Exploring a minibinder interface through mutation

The target is the Antitoxin SocA-like Panacea domain-containing protein, possibly a single domain of it.

Target sequence: MVLLNQVSDWFLSKESMTHKKLQKLCYYAQAWYCALYNDGPLFENEIQAWVHGPVIPDLYHRYSCYGWEPIPKVDFNEGILNERVLNILDSVYSTYGPYDGDQLEASTHSETPWQNARKGLEPWEPGTEVITYKAMRDFYKALYEQGQAD

Starting binder sequence: NKERRREKIEYLKFLALDYLRKYGGNAEKVVEKLKEFAEKNGISEEIVKKIVEKFAKPLKNRSKLREILKKR

The predicted pose of the binder on its target:
């Protein structure tokens, strides 16, 4: 288990990016970690199903001041993270990093963790339902197992 | 007016995502459904098509994640 800021700073060490993109990358890091490991979440901060996809409110409060503008690239010492964490972050960034925040939002809208936390809401209706560790684990573990089948 | 236009574009993106879910990823139908909103708000059909096409494409790098995670 690590701090959310260590995860977000790791992604920002790779490139400057919008707040929306950063949110989705941190979501995918948590989701895949939950799917693959039993030692708890990657980070403890909750993820909520907002209109524009999964959002970590603690991260929102820190970076919402940038509005639509990219958050600057930062320096990060990878030596503070263990190999398992670095492997997850590298894998997530390699897979999802080529896309912008809008494309990643669209991807999360097509997946059950977000969809199920939106149940009963109109598409434009604000909501704060938590996307649970179980919801993330179940969907992405199934996706991983499908990838194990040739 | 710039801020209003940006807000209209963001709302268009939201509608595009909602319609893509509703119409099973049928980009052509979604573009057609957005035409009235776009015309009322001064958004060109070319912009609508670019947005819808961008959102309709699946993410292609899922096999890379699968391969890296197989080492685990």
């Amino acid at each position: 288990m690590v701090l959310l800021n260590q995860v977000s700073d790791w992604f920002l060490s790779k490139e400057s990016m919008t707040h929306k993109k950063l949110q989705k990358l941190c979501y995918y890091a948590q989701a895949w970690y939950c799917a693959l490991y039993n030692d708890g979440p990657l980070f403890e901060n909750e993820i909520q199903a907002w209109v524009h996809g999964p959002v970590i409110p603690d991260l929102y409060h820190r970076y919402s001041c940038y509005g639509w503008e990219p958050i600057p690239k930062v320096d990060f010492n990878e030596g503070i993270l263990n190999e398992r964490v670095l492997n997850i972050l590298d894998s997530v960034y390699s897979t999802y990093g080529p896309y912008d925040g809008d494309q990643l939002e669209a991807s999360t809208h097509s997946e059950t963790p977000w969809q199920n936390a939106r149940k009963g809401l109109e598409p434009w209706e604000p909501g704060t339902e938590v996307i649970t560790y179980k919801a993330m684990r179940d969907f992405y573990k199934a996706l991983y197992e499908q990838g194990q089948a040739d | 007016n710039k801020e209003r236009r940006r807000e209209k574009i963001e709302y268009l993106k939201f509608l595009a995502l909602d319609y893509l879910r509703k119409y099973g990823g049928n980009a052509e139908k979604v573009v057609e459904k957005l035409k009235e909103f776009a015309e009322k708000n001064g958004i060109s059909e070319e912009i609508v098509k670019k947005i819808v096409e961008k959102f309709a494409k699946p993410l292609k790098n899922r096999s890379k994640l699968r391969e890296i995670l197989k080492k685990r």

All structures and binding outcomes here are computed, not measured.

Which binds the target more strongly, the F14K variant or its parent, the starting binder?

Prediction: The parent does. In the binder's first helix, F14 rests against the target's V51, P123 and W124. The lysine variant cannot be placed reliably, probably because a charged, flexible side chain suits this nonpolar patch poorly.

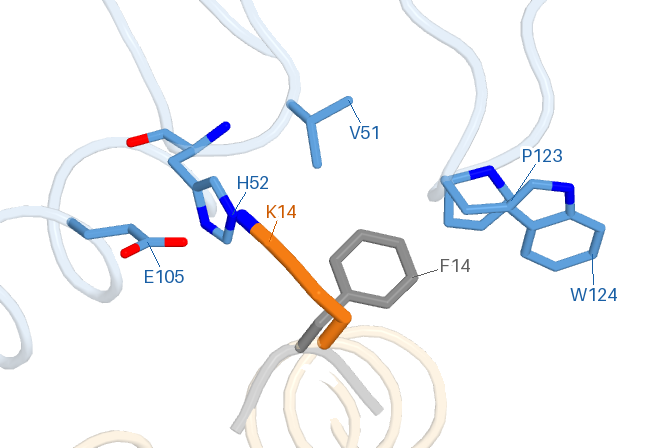
F14K overlaid on the parent's pose, with the old side chain gray, the new one orange, and target residues V51, P123 and W124 among those in blue. Dashes in these pictures mark polar contacts in a single prediction; only those that persist from model to model count as bonds in the text.

Suppose you are considering ordering L17I/L69I. Does it bind better or worse than the parent?

Prediction: Neither; it is about the same. At position 17 in the first helix, isoleucine keeps leucine's contacts with target E105, A106 and H109. In the binder's C-terminal loop, I69 meets target S91, giving up packing against L36 and Y144 and a backbone hydrogen bond to Y144. Binder N61 also leaves target T95. These contacts seem dispensable.

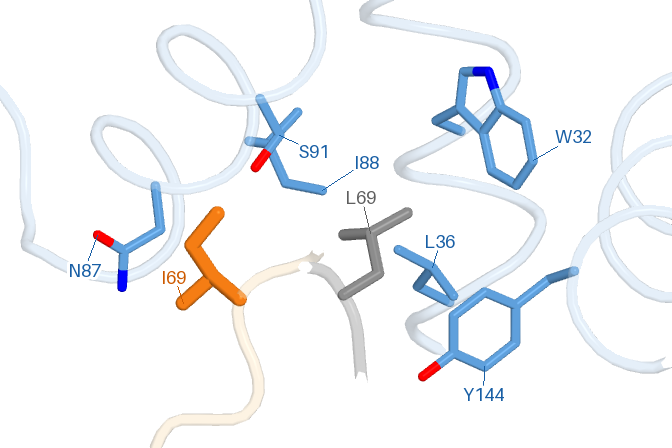
L69I beside target L36, S91 and Y144.

Is L59F/I68M a weaker or stronger partner for the target?

Prediction: Weaker, it appears. In the parent's terminal loop, L59 nestles among target Y96, Y99 and S107, while I68 lies against target S91. The variant's placement is uncertain. A phenyl ring may crowd the tyrosines, but the two mutations' effects cannot be separated.

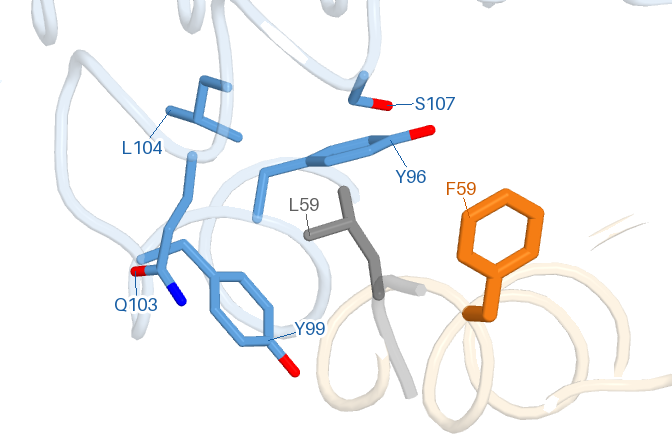
L59F with target Y96, Y99 and S107.

Rank L17M/R72Q against the parent: which binds more strongly?

Prediction: They look equivalent. Methionine, also nonpolar, covers the same target E105, A106 and H109. The binder's terminal R72 only grazes target Y37, R84 and N87, whereas Q72 settles against N87. Binder E10 gains a salt bridge to target K20, and binder F14 and R66 reach target H109 and Y144, respectively, all without evident benefit.

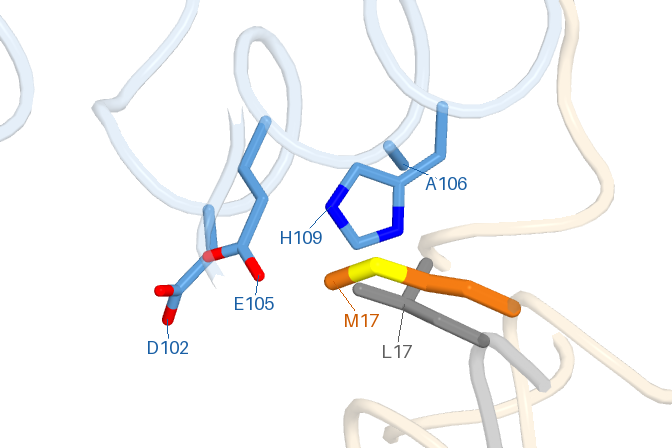
L17M with target E105, A106 and H109.

Would ordering L69Y get you a better or worse binder?

Prediction: Neither, as binding hardly changes. Tyrosine merely brushes target S91, abandoning leucine's contacts with L36 and Y144, and binder R66 loses its hydrogen bond to the backbone of target G147. This end of the loop seems able to rearrange at little cost.

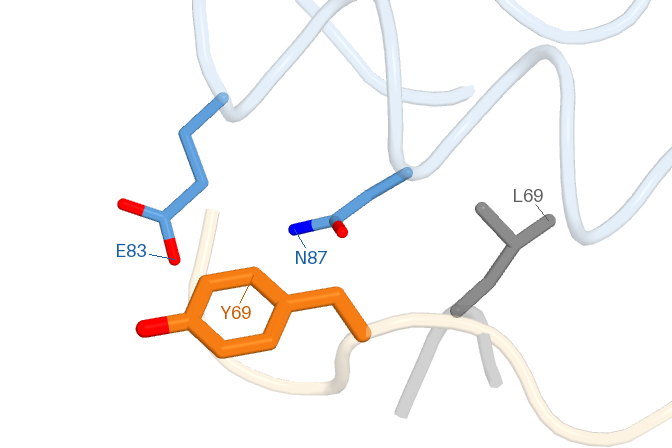
L69Y near target E83 and N87, with the parent overlaid on the variant's pose.

Does L65N make a weaker or stronger partner?

Prediction: A weaker one, apparently. The loop residue L65 sits among target W32, S91, T95 and Y96, and no dependable arrangement emerges with asparagine. A polar amide is probably a poor substitute for leucine's hydrocarbon against those aromatic rings.

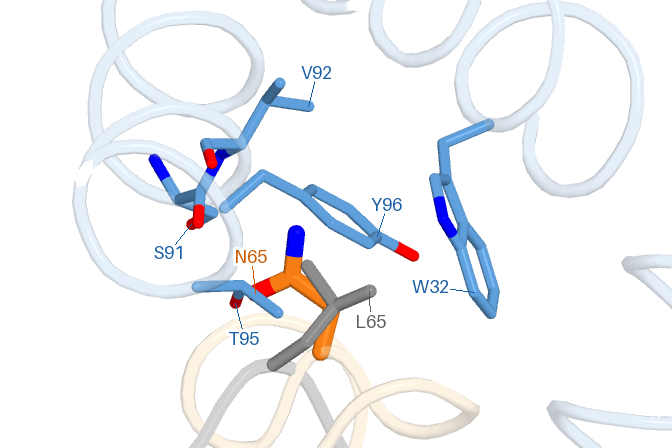
L65N among target W32, S91, T95 and Y96.

Between K54N and the parent, which holds the target more tightly?

Prediction: The parent binds more strongly. From the binder's third helix, K54 forms a salt bridge with target D100 and leans on Q103. Asparagine is shorter and neutral, so losing the charge pair is a plausible cause, though the variant's geometry is unresolved.

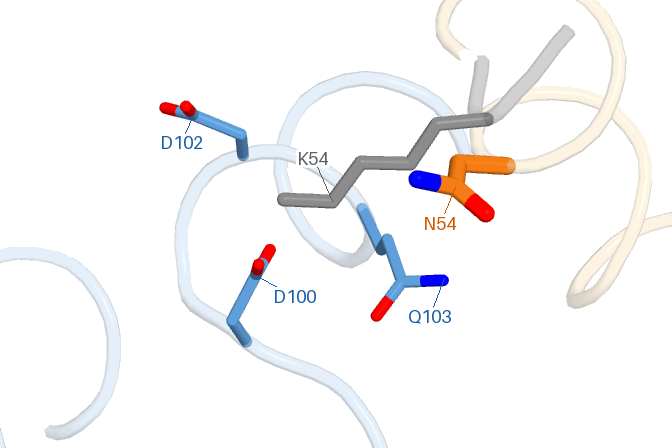
K54N beside target D100, D102 and Q103.

If you order L59I/L65N, should you expect better or worse binding?

Prediction: Worse; binding drops. Both loop leucines contact aromatic target residues in the parent, including Y96, and the variant has no trustworthy placement. Since L65N is harmful alone, it could explain the loss without any contribution from L59I.

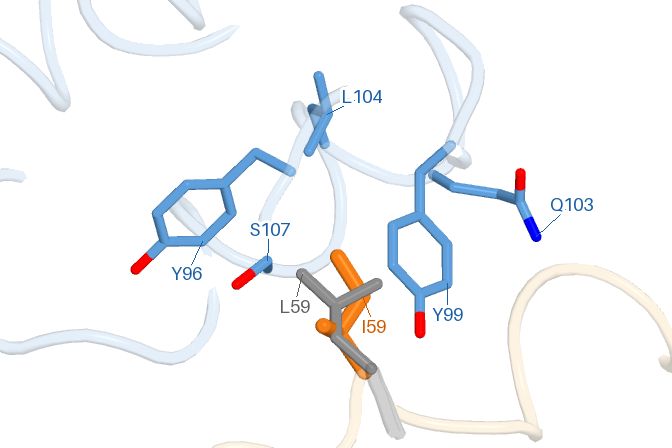
L59I with target Y96, Y99 and S107.

Is R21A a weaker or stronger partner than the parent?

Prediction: Apparently neither. In the first helix, R21 only skims target H109 and Q115, and alanine skims these and S110. The long, charged side chain seems unnecessary. Binder E10, K60 and N61 lose their respective contacts with target W68, Y99 and T95 without a clear penalty.

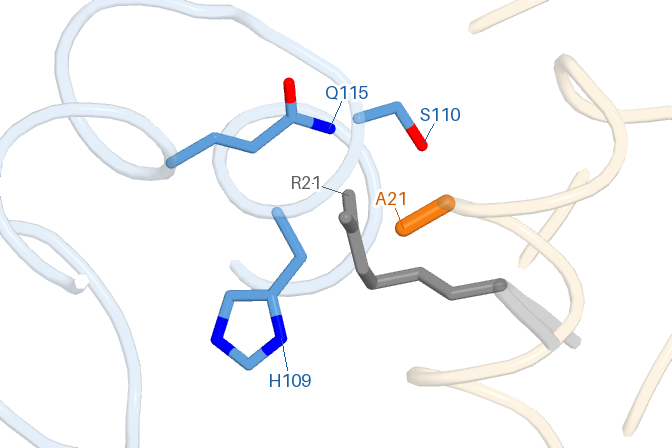
R21A near target H109, S110 and Q115.

Rank K13V/R21K against the parent: which is the stronger binder?

Prediction: The parent is. Its K13, in the first helix, lies against target D102 and forms a salt bridge that valine cannot make. The variant's contacts are uncertain. Because the peripheral position 21 tolerates alanine, K13V is the likelier cause, although it is not tested alone.

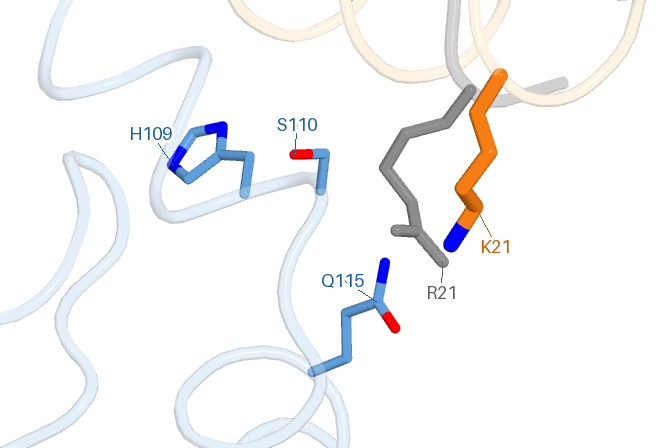
R21K near target H109, S110 and Q115.

You are weighing an order for R72D. Does it bind better or worse?

Prediction: About the same. The mutation reverses the charge of a terminal side chain only loosely associated with target Y37, R84 and N87. The variant cannot be positioned with confidence, so its contacts offer no explanation.

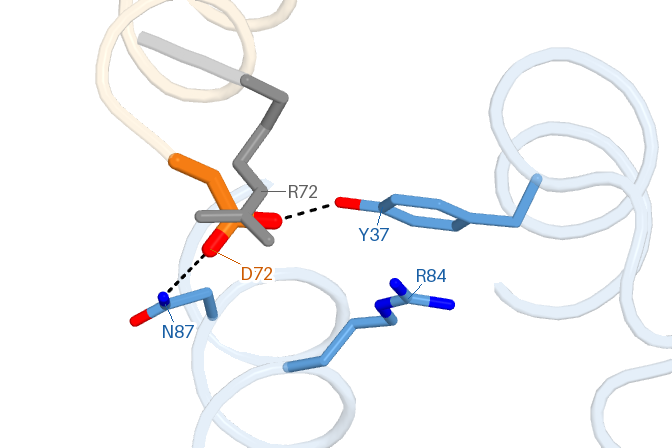
R72D near target Y37, R84 and N87.

Is D18Y/L69F a weaker or stronger partner for the target?

Prediction: Neither, it seems. In the first helix, tyrosine rests on target P123 as D18 does. In the loop, F69 contacts target L36 and Y144 and adds I88 and S91, but lacks leucine's backbone hydrogen bond. Binder E10 pairs with target K20, while binder N61 leaves target T95. Gains and losses may cancel.

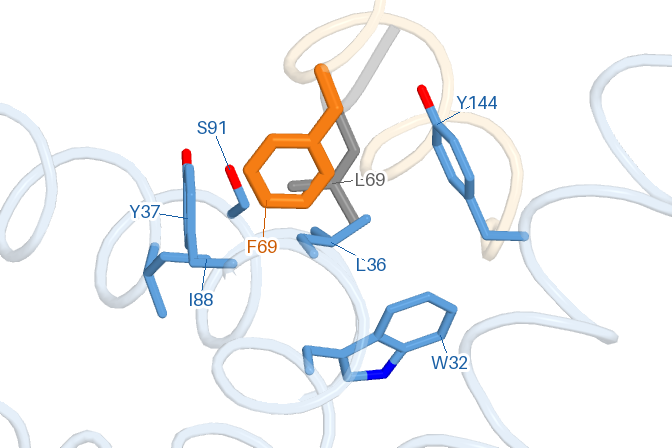
L69F among target L36, I88, S91 and Y144.

Which binds more strongly, D18G or the parent, still the starting binder?

Prediction: The variant appears far stronger, and it becomes the parent. Where D18 presses against target P123, glycine makes only glancing contact with P123 and W124. Around it, binder F14 gains a backbone hydrogen bond to target W124, binder Y19 meets the same tryptophan, and binder E7 reaches target W68. Removing the side chain may let the first helix seat more closely. Tyrosine also removes the charge, with no gain alongside L69F, which suggests that small size matters.

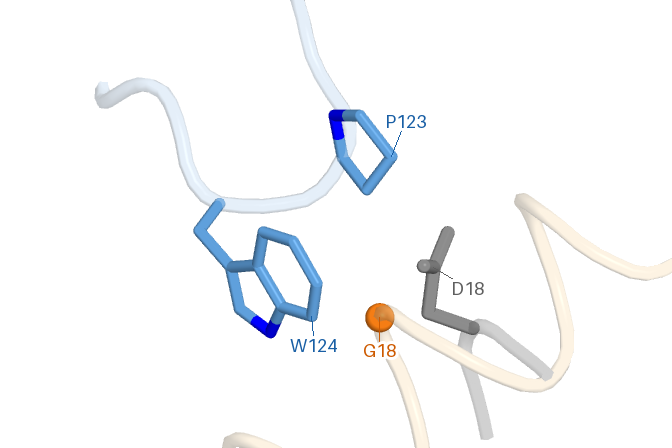
D18G beside target P123 and W124.

Would an order with Y11K added to this parent bind better or worse?

Prediction: Worse; binding falls. Neither tyrosine nor lysine at this first-helix position touches the target consistently. Binder E7 loses target W68 while binder R21 gains target P123. The helix may shift, but the contacts do not clearly explain the drop.

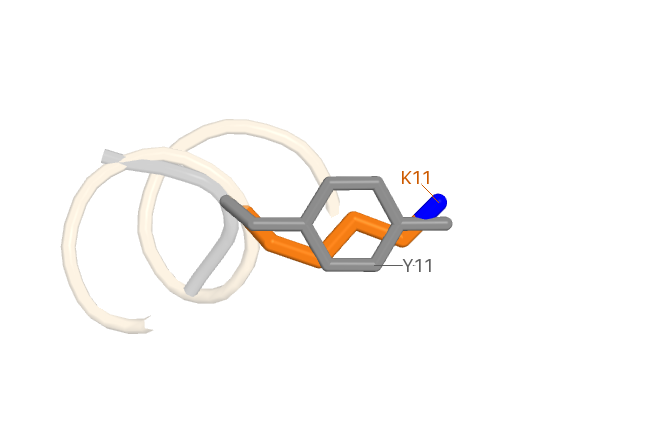
Y11K, with no target residue close enough to draw.

Is F55L/E67R a weaker or stronger partner than the D18G parent?

Prediction: Much stronger, it appears, and both mutations join D18G in the parent. In the third helix, the smaller L55 retains phenylalanine's contacts with target D102 and A106. In the loop, E67 has no lasting target contact and R67 just brushes target S91, while binder R66 loses target Y144. Leucine may fit more easily, or the charge reversal may suit this acidic target. The contacts do not settle it, and neither mutation is tested alone.

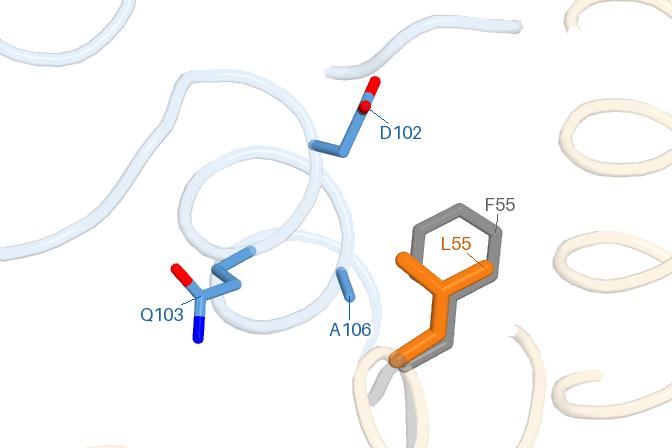
F55L with target D102, Q103 and A106.

Rank L59I against this parent: which binds more strongly?

Prediction: Neither; they look equivalent. Isoleucine keeps the loop against target Y96, Y99 and S107, losing only the contact with target Q103 that L59 makes in this parent. A similarly sized aliphatic side chain seems sufficient, which fits L65N being responsible for the earlier L59I/L65N result.

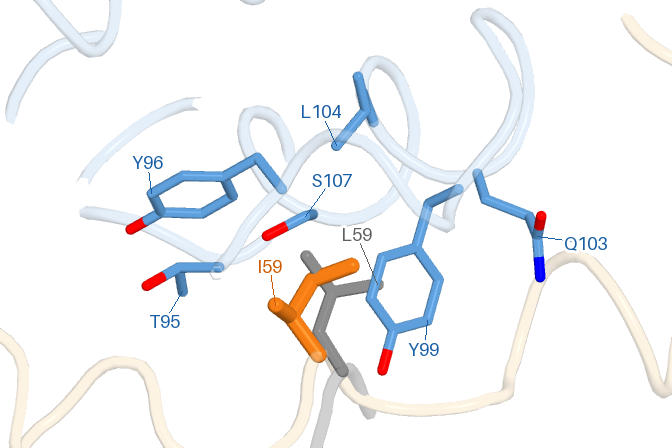
L59I among target Y96, Y99, Q103 and S107.

Suppose you could order R72Q on the same parent. Is binding better or worse?

Prediction: It is about the same. Here R72 has no persistent target contact, and glutamine only grazes target N87. As with the earlier substitutions, the terminus seems to contribute little.

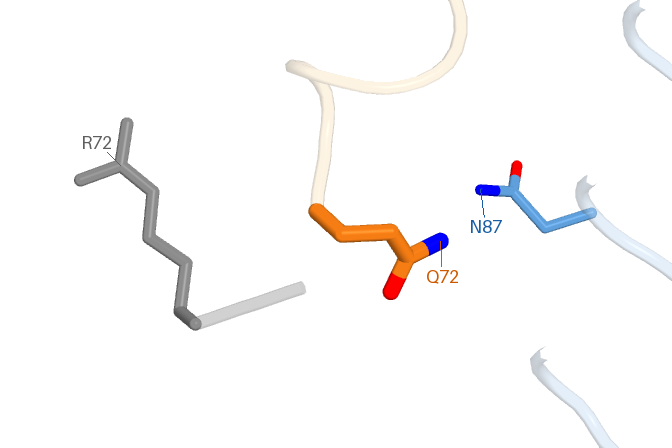
R72Q near target N87, with the parent overlaid on the variant's pose.

The best design is D18G/F55L/E67R, which has a confidently modelled interface and is predicted to bind far better than the starting binder.

Final sequence: NKERRREKIEYLKFLALGYLRKYGGNAEKVVEKLKEFAEKNGISEEIVKKIVEKLAKPLKNRSKLRRILKKR

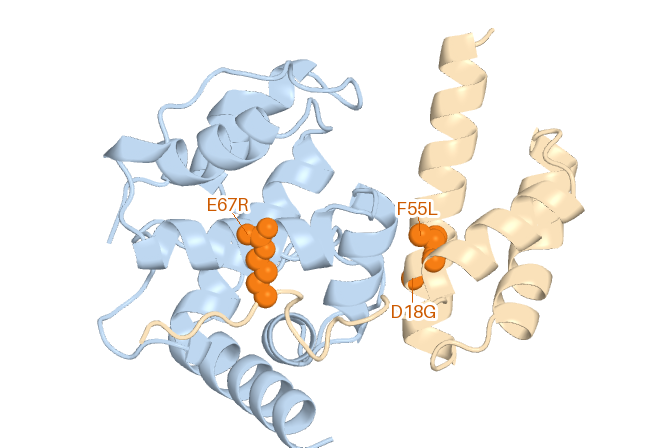
The final complex, with the target pale blue, the binder pale orange, and D18G, F55L and E67R marked by orange spheres.

The predictions favor a first helix that lies close to the target's P123 and W124 loop. That means glycine at binder position 18 and an aromatic F14, which in the final model meets target V51, H52 and W124. Binder Y19 and the backbones of F14 and L15 also engage that tryptophan. Nearby, binder R6, E7 and E10 gather around target W68, and position 17 accepts leucine, isoleucine or methionine against target E105, A106 and H109.

They also favor positive charge facing the target's acidic patch, with binder K54 at target D100 and, less certainly, binder K13 at target D102. Medium-sized aliphatic side chains suit binder position 59, against target Y96 and Y99, and position 65, against target W32 and T95. Binder L55 and R67 are best kept together, since their predicted benefit is known only as a pair.

Binder positions 21, 69 and 72 appear to leave room for variation. The predictions argue against making positions 14 or 65 polar, removing the salt-bridging lysines, combining L59F with I68M, or replacing Y11 with lysine, even though that tyrosine makes no steady contact with the target.